# Fitting a nanobody to a winged helix-turn-helix protein

The surface this nanobody covers is mostly helical. Along one helix, small residues alternate with charged, polar and aromatic side chains, and hydrophobic residues from another helix lie alongside. The target is a winged helix-turn-helix domain-containing protein from Candidatus Altarchaeota.

Target: MDISSETGTTAGKVYSLLESQESREARLSEVKKQVGGRYVDYALGWLLRENKISIESRGKTSIVRLN

Starting nanobody: QVQLQESGGGLVQAGGSLRLSCAASGTTESPALMGWYRQAPGKEREFVATINLYGRTKYADSVKGRFTISRDNAKNTVYLQMNSLKPEDTAVYYCAVTFDFFARSLGDDDYWGQGTQVTVSS

Structure prediction before any mutation:
Amino acid sequence: MDISSETGTTAGKVYSLLESQESREARLSEVKKQVGGRYVDYALGWLLRENKISIESRGKTSIVRLN
Amino acid sequence: QVQLQESGGGLVQAGGSLRLSCAASGTTESPALMGWYRQAPGKEREFVATINLYGRTKYADSVKGRFTISRDNAKNTVYLQMNSLKPEDTAVYYCAVTFDFFARSLGDDDYWGQGTQVTVSS
Repeated sequence: MDISSETGTTAGKVYSLLESQESREARLSEVKKQVGGRYVDYALGWLLRENKISIESRGKTSIVRLN
Repeated sequence: QVQLQESGGGLVQAGGSLRLSCAASGTTESPALMGWYRQAPGKEREFVATINLYGRTKYADSVKGRFTISRDNAKNTVYLQMNSLKPEDTAVYYCAVTFDFFARSLGDDDYWGQGTQVTVSS
């Protein structure tokens, strides 16, 4: 399993999780907990770069939102 | 190689219930999307229901309120609880899965079971 493939799968899982929320958003900590995997930060970075998600930081808490 | 095995079909009186199951084997990963489609004689295959890895469901209008899709990720198994069955529900029911986590539906290039017959008598 290569890093590129695993990152892509992880990005899809983040997308699917957010889509399953009524609000289309979740706390970053919850995203990492439910999706898991060693490349979740890479997946988040890719989704950010592709404008598929937004992340808003509020002190200690960050919210991930599906665009 | 991923293999799908449906079970739970059969003959039932109108108003009755059936529960279909479909286990995916030959993979260590949970499918991204699992679903049920059906085909009645002389008709095209039609969408019934899908469920994604995190529990988001979609249903055809003709089955909303009567059918419930669910999945057990530990067993890689998808279920279809069919209540208040009607003769119009008579069809071969197929399960299908994909590992494309961006998919919203299932198509010819995904994995399909061989089908299970559901017959609803009046």

All structures and binding changes here come from computation, with no laboratory measurement. Numbering is sequential along each chain, not by an antibody scheme. Each round makes swaps in the template, the best design so far, and is judged against it.

## Round 1: Glu29 to Arg

Binder Glu29, in CDR1, only grazes target Met1. Reversing its charge is predicted to impair binding. The variant has no reliable pose, and so marginal a contact does not explain the loss.

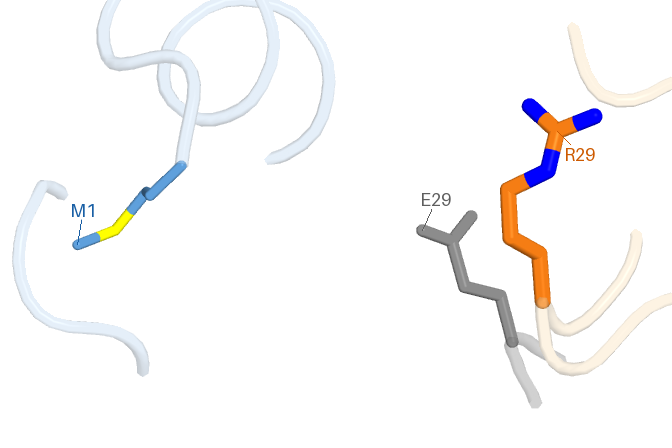
Glu29 to Arg near target Met1, with the old side chain gray, the new one orange and target residues blue. The close-ups each come from a single predicted structure, whose polar contacts are dashed; the discussion ignores those that don't recur across predictions.

## Round 2: Tyr54 to Glu

In CDR2, binder Tyr54 rests against target Lys13, Ser16 and Leu17. Predicted binding is weaker with Glu, and the placement becomes uncertain. A possible attraction to Lys13 apparently cannot replace the ring's packing.

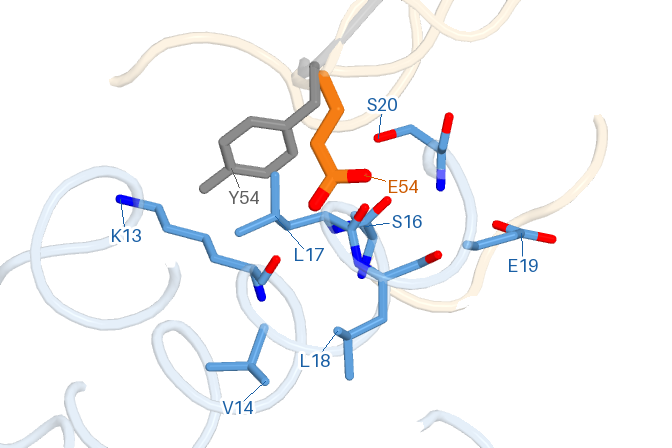
Tyr54 to Glu, overlaid on the template pose, near target Lys13, Ser16 and Leu17.

## Round 3: Phe101 to Thr

Binder Phe101, in CDR3, lies against target Thr9, Gly12 and Lys13, while its backbone hydrogen-bonds to Ser16. The swap is predicted to improve binding, and it enters the template.

Thr keeps those contacts and adds a hydrogen bond to the target's Thr9 backbone. Elsewhere, binder Asn52 bonds to target Ser20, binder Arg56 bonds to the Glu19 backbone, and binder Arg104 packs against Tyr15. A compact side chain probably lets the loops settle better against the helix.

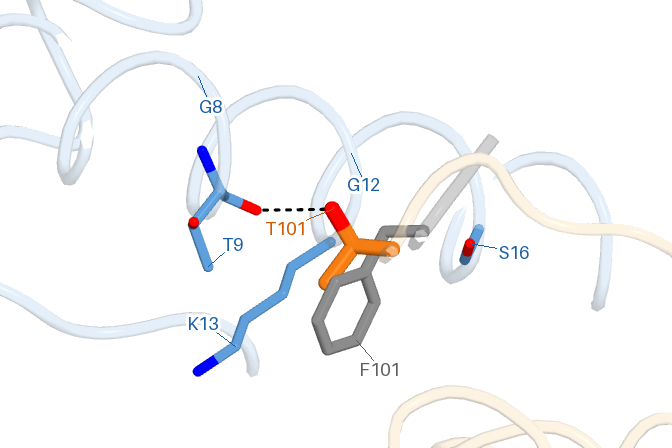
Phe101 to Thr beside target Thr9, Gly12, Lys13 and Ser16.

## Round 4: Thr101 to Lys and Arg104 to Phe

Binder Thr101 bonds to target Thr9 and Ser16, while Arg104 touches target Tyr15 and forms a salt bridge with Glu19. Together, the swaps are predicted to impair binding severely, leaving no dependable pose. Lys would bring positive charge near target Lys13, and Phe cannot form the salt bridge; either could be responsible.

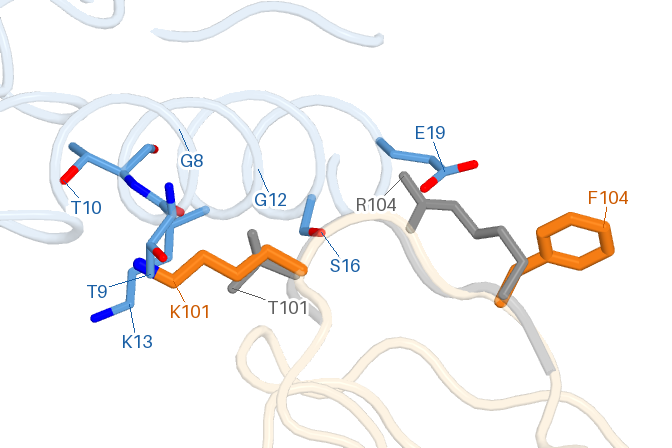
Thr101 to Lys and Arg104 to Phe, overlaid on the template pose, near target Thr9, Lys13 and Glu19.

## Round 5: Arg56 to Asn

Binder Arg56 lies along target Glu19 and Ser20 and bonds to the Glu19 backbone. With Asn, predicted binding is much weaker and the complex is poorly defined. Asn may be too short to keep these contacts while offering nothing in exchange.

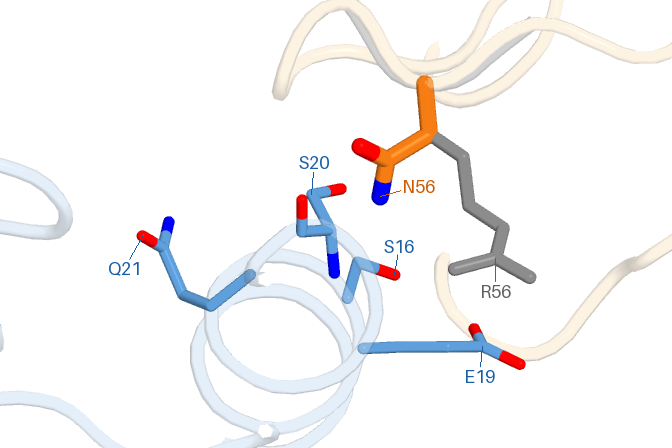
Arg56 to Asn, overlaid on the template pose, near target Glu19 and Ser20.

## Round 6: Tyr54 to Ser

Binder Tyr54 still covers target Lys13, Ser16 and Leu17. Ser is predicted to impair binding greatly, and no clear pose emerges. It retains a hydroxyl but loses the ring, which suggests that the ring matters more.

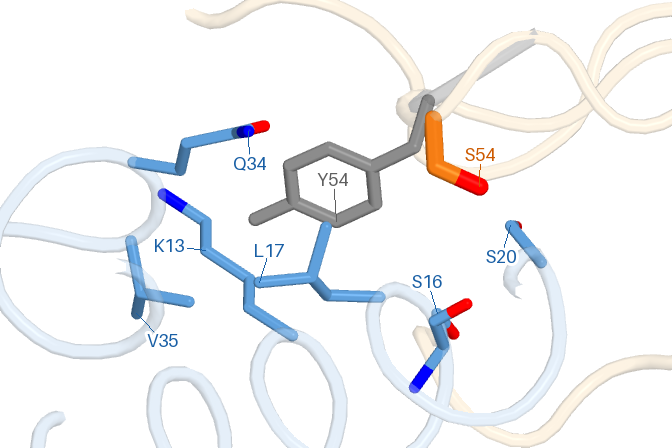
Tyr54 to Ser, overlaid on the template pose, near target Lys13, Ser16 and Leu17.

## Round 7: Asn52 to Ile

Binder Asn52 hydrogen-bonds to target Ser20. Predicted binding is far weaker after the swap, with no trustworthy placement. The Ile side chain cannot make that bond, and its branching may crowd a polar spot.

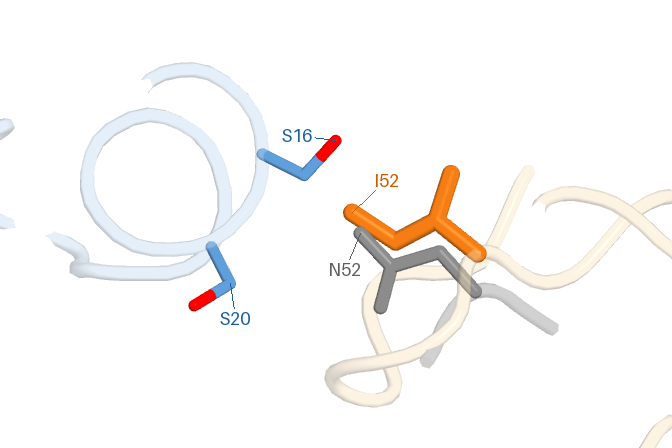
Asn52 to Ile beside target Ser16 and Ser20.

## Round 8: Phe102 to Leu

Binder Phe102 sits over target Ala11 and Gly12 and touches Tyr15 and Trp46. Leu is predicted to impair binding sharply, and the pose is left unresolved. Hydrophobicity alone seems insufficient: glycine has no side chain, so it leaves an open patch that a flat ring can cover.

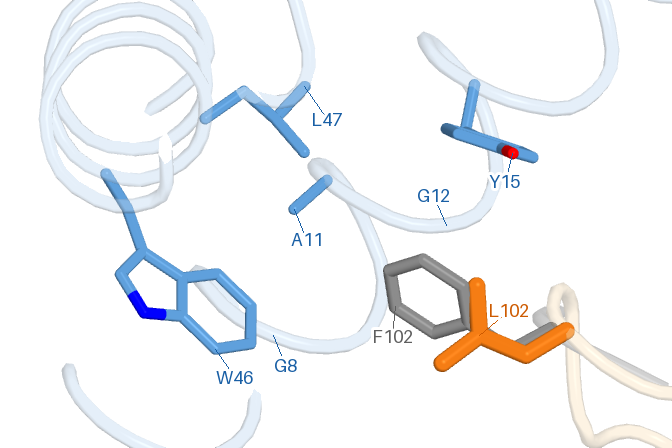
Phe102 to Leu, overlaid on the template pose, near target Gly12, Tyr15 and Trp46.

## Round 9: Tyr54 to Arg

This swap replaces the binder ring that lies on target Lys13, Ser16 and Leu17. Predicted binding is much weaker, and the nanobody cannot be placed reliably. Since both charges fare poorly here, loss of the ring is the likelier common cause.

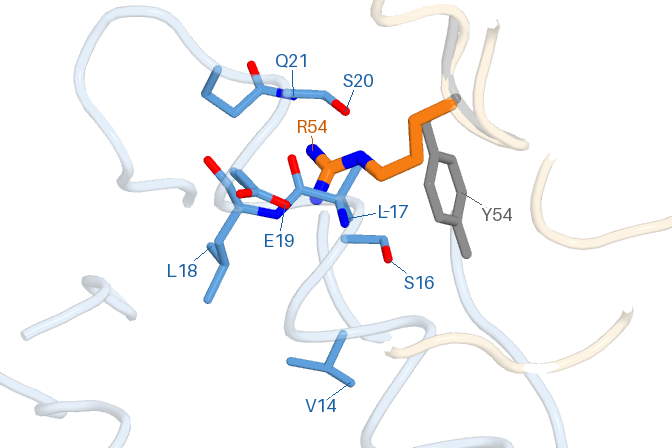
Tyr54 to Arg, overlaid on the template pose, near target Ser16, Leu17 and Ser20.

## Round 10: Tyr54 to Gln

Gln offers a neutral amide where binder Tyr54 meets target Lys13, Ser16 and Leu17. It is predicted to impair binding heavily, without a convincing pose. A flexible polar chain probably covers Leu17 and the hydrocarbon stem of Lys13 poorly.

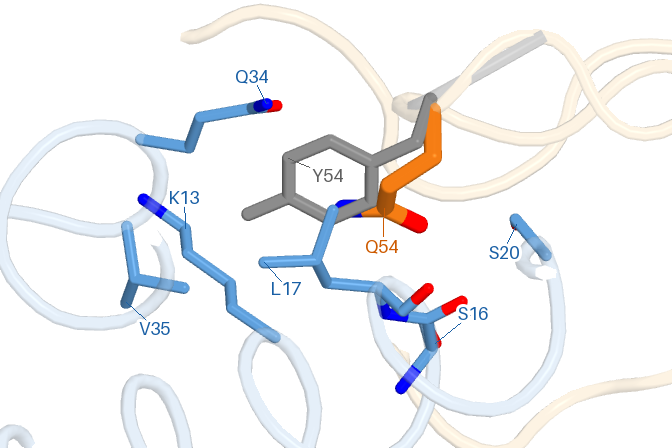
Tyr54 to Gln, overlaid on the template pose, near target Lys13, Ser16 and Leu17.

## Round 11: Thr101 to Ile and Phe102 to Leu

Binder Thr101 bonds to the target's Thr9 backbone, and Phe102 contacts Ala11, Gly12, Tyr15 and Trp46. For the pair, predicted binding is far weaker and the pose is uncertain. Ile lacks the hydroxyl of Thr, but Leu102 alone already brings a large predicted loss, so Ile cannot be judged separately.

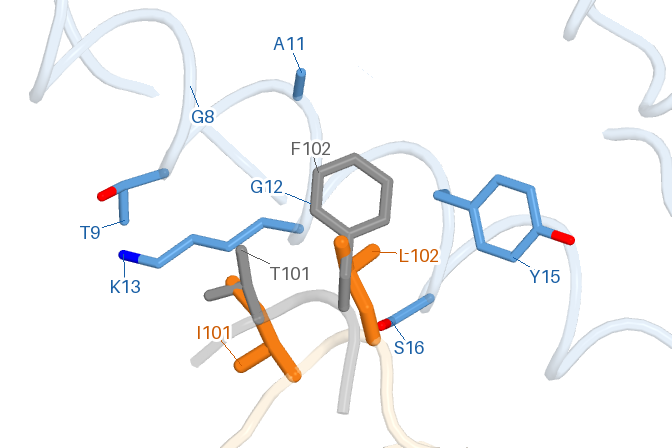
Thr101 to Ile and Phe102 to Leu near target Thr9, Gly12 and Tyr15.

## Round 12: Leu53 to Tyr and Phe102 to Glu

Binder Leu53 leans on target Lys13, and Phe102 occupies the patch by Tyr15 and Trp46. This combination is predicted to impair binding greatly and yields no settled pose. Burying a carboxylate in a nonpolar patch is plausibly costly, though Tyr53 may also contribute.

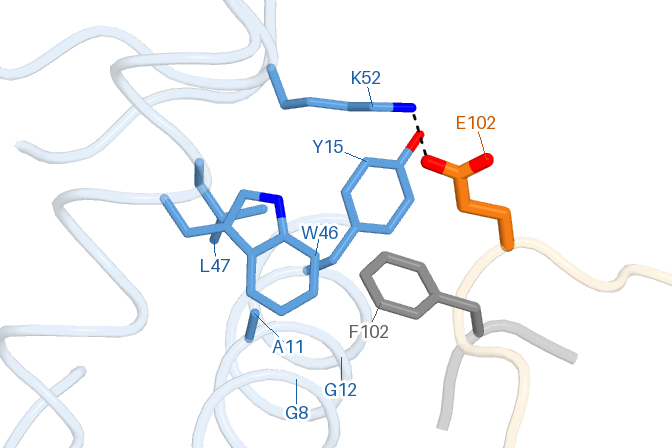
Phe102 to Glu near target Gly12, Tyr15 and Trp46.

## Round 13: Arg56 to Gly

Binder Arg56 still reaches target Glu19 and Ser20. Predicted binding is stronger with Gly, which joins Thr101 in the template.

The Gly56 backbone now hydrogen-bonds to target Ser20, and binder Asn52 gains a bond to the Ser16 backbone. Glycine may permit a closer approach or a backbone shape that Asn56 cannot readily match.

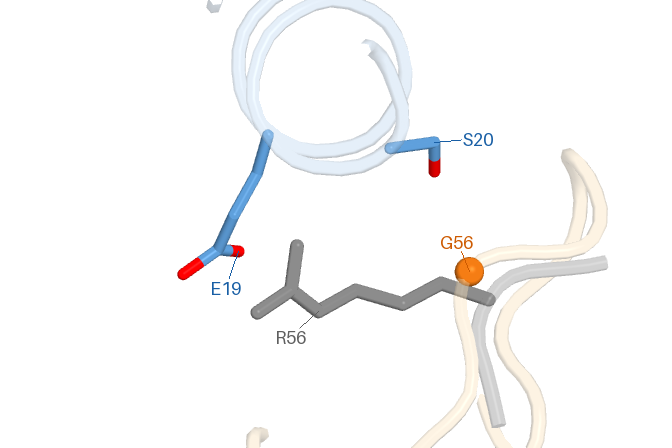
Arg56 to Gly beside target Glu19 and Ser20.

## Round 14: Phe102 to Asn

In this template, binder Phe102 touches target Ala11, Gly12 and Tyr15. Asn is predicted to impair binding.

It bonds to the target's Gly8 backbone but gives up the ring's packing. Binder Lys58 gains a salt bridge to target Glu19 and binder Arg104 a bond to Ser16, while the bonds from Asn52 and Gly56 to Ser20 and from Thr101 to Ser16 disappear. The ring seems to help hold both loops in position.

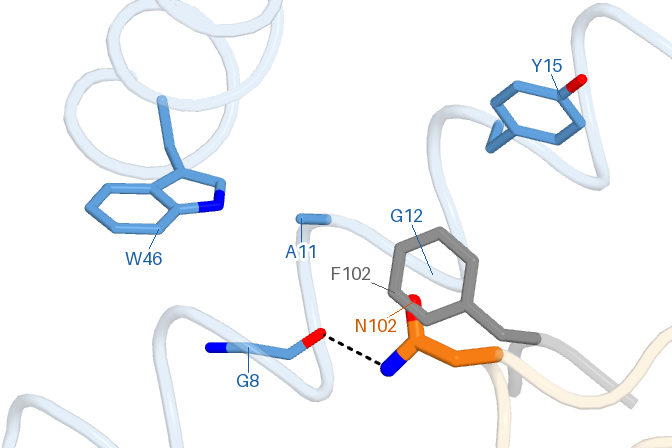
Phe102 to Asn near target Gly8, Gly12 and Tyr15.

## Round 15: Tyr54 to Phe and Phe102 to Trp

Binder Tyr54 now contacts target Gln34 as well as Lys13, Ser16 and Leu17; Phe102 covers Ala11, Gly12 and Tyr15. Predicted binding is much stronger, and both swaps are carried forward.

Phe54 keeps the same partners without a hydroxyl. Trp102 extends the packing to target Trp46 and Leu47 and bonds to the Gly8 backbone, although binder Arg104 loses touch with Tyr15. Indole offers both a broad face and an NH donor, a plausible advantage, but the swaps' contributions are not separated.

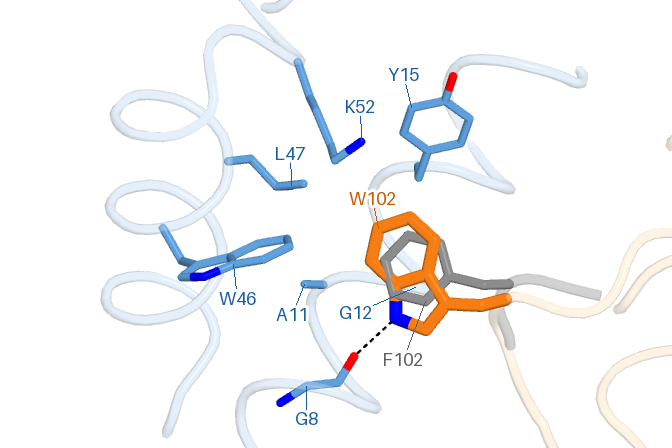
Phe102 to Trp among target Gly8, Tyr15, Trp46 and Leu47.

## Round 16: Trp102 to Tyr

Binder Trp102 spans the patch from target Gly8 to Trp46 and Leu47. Tyr is predicted to impair binding severely.

It packs only on target Ala11 and Gly12 and bonds to the Gly12 backbone, while binder Arg104 returns to Tyr15. An aromatic ring with a donor is apparently not enough; the indole's size and geometry seem to matter.

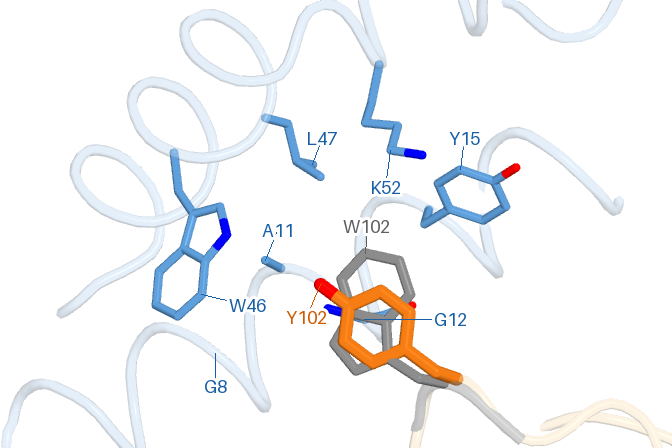
Trp102 to Tyr near target Ala11, Gly12, Tyr15 and Trp46.

## Round 17: Asn52 to Gly

Binder Asn52 still bonds to target Ser20. Without its side chain, predicted binding is weaker.

Gly52 makes no lasting contact, and the backbone bonds from binder Gly56 to target Ser20 and from Thr101 to Ser16 also vanish. Together with the Ile result, this suggests that the amide supports neighboring hydrogen bonds.

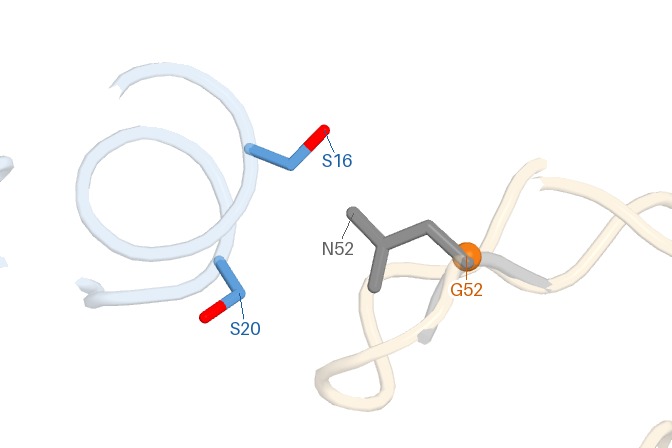
Asn52 to Gly beside target Ser16 and Ser20.

## Round 18: Phe54 to Gln

Binder Phe54 lies against target Lys13, Ser16, Leu17 and Gln34. Gln is predicted to impair binding greatly, and no reliable pose remains. As in round 10, the likely cause is lost aromatic packing.

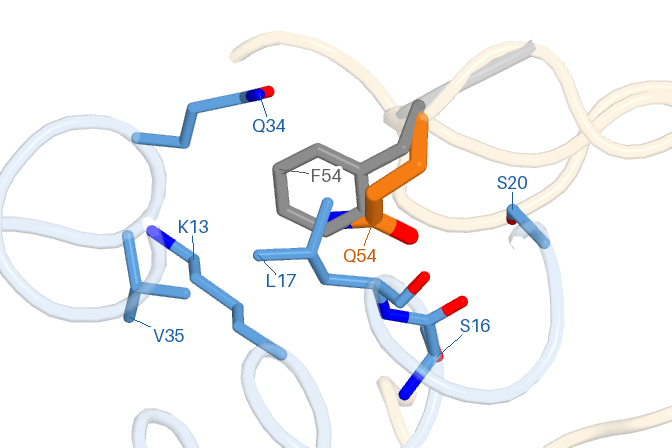
Phe54 to Gln, overlaid on the template pose, near target Lys13, Leu17 and Gln34.

## The resulting design

The best design comes from round 15 and carries Phe54, Gly56, Thr101 and Trp102. Its interface is confidently modelled, and its predicted binding is much stronger than the starting nanobody's.

Final nanobody: QVQLQESGGGLVQAGGSLRLSCAASGTTESPALMGWYRQAPGKEREFVATINLFGGTKYADSVKGRFTISRDNAKNTVYLQMNSLKPEDTAVYYCAVTFDTWARSLGDDDYWGQGTQVTVSS

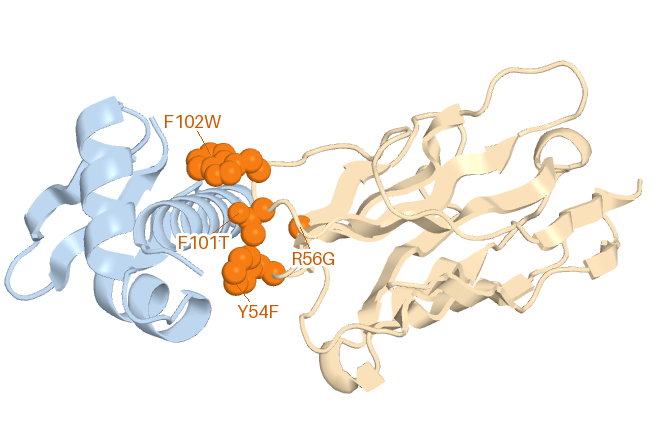
The final complex, with the target pale blue, the binder pale orange and changed side chains as orange spheres.

## What this target wants

The predictions favor aromatic anchors at binder positions 54 and 102. Position 54 needs a ring, Phe or Tyr, over target Lys13, Ser16 and Leu17. Position 102 does best in the design with Trp, which covers Ala11 and Gly12, reaches Tyr15, Trp46 and Leu47, and bonds to the Gly8 backbone.

Around these anchors, the predictions favor compact residues that hydrogen-bond to the helix: binder Thr101 by target Thr9 and Ser16, and Asn52 and Gly56 by Ser20. Binder Leu53 on target Lys13 and the Arg104 salt bridge to Glu19 persist, though neither is tested alone.

The predictions argue against charged or nonaromatic polar residues at 54, against Leu, Asn or Tyr at 102, and against losing the amide at 52 or placing Asn at 56. A new hydrogen bond does not appear to repay the loss of a well-fitted ring.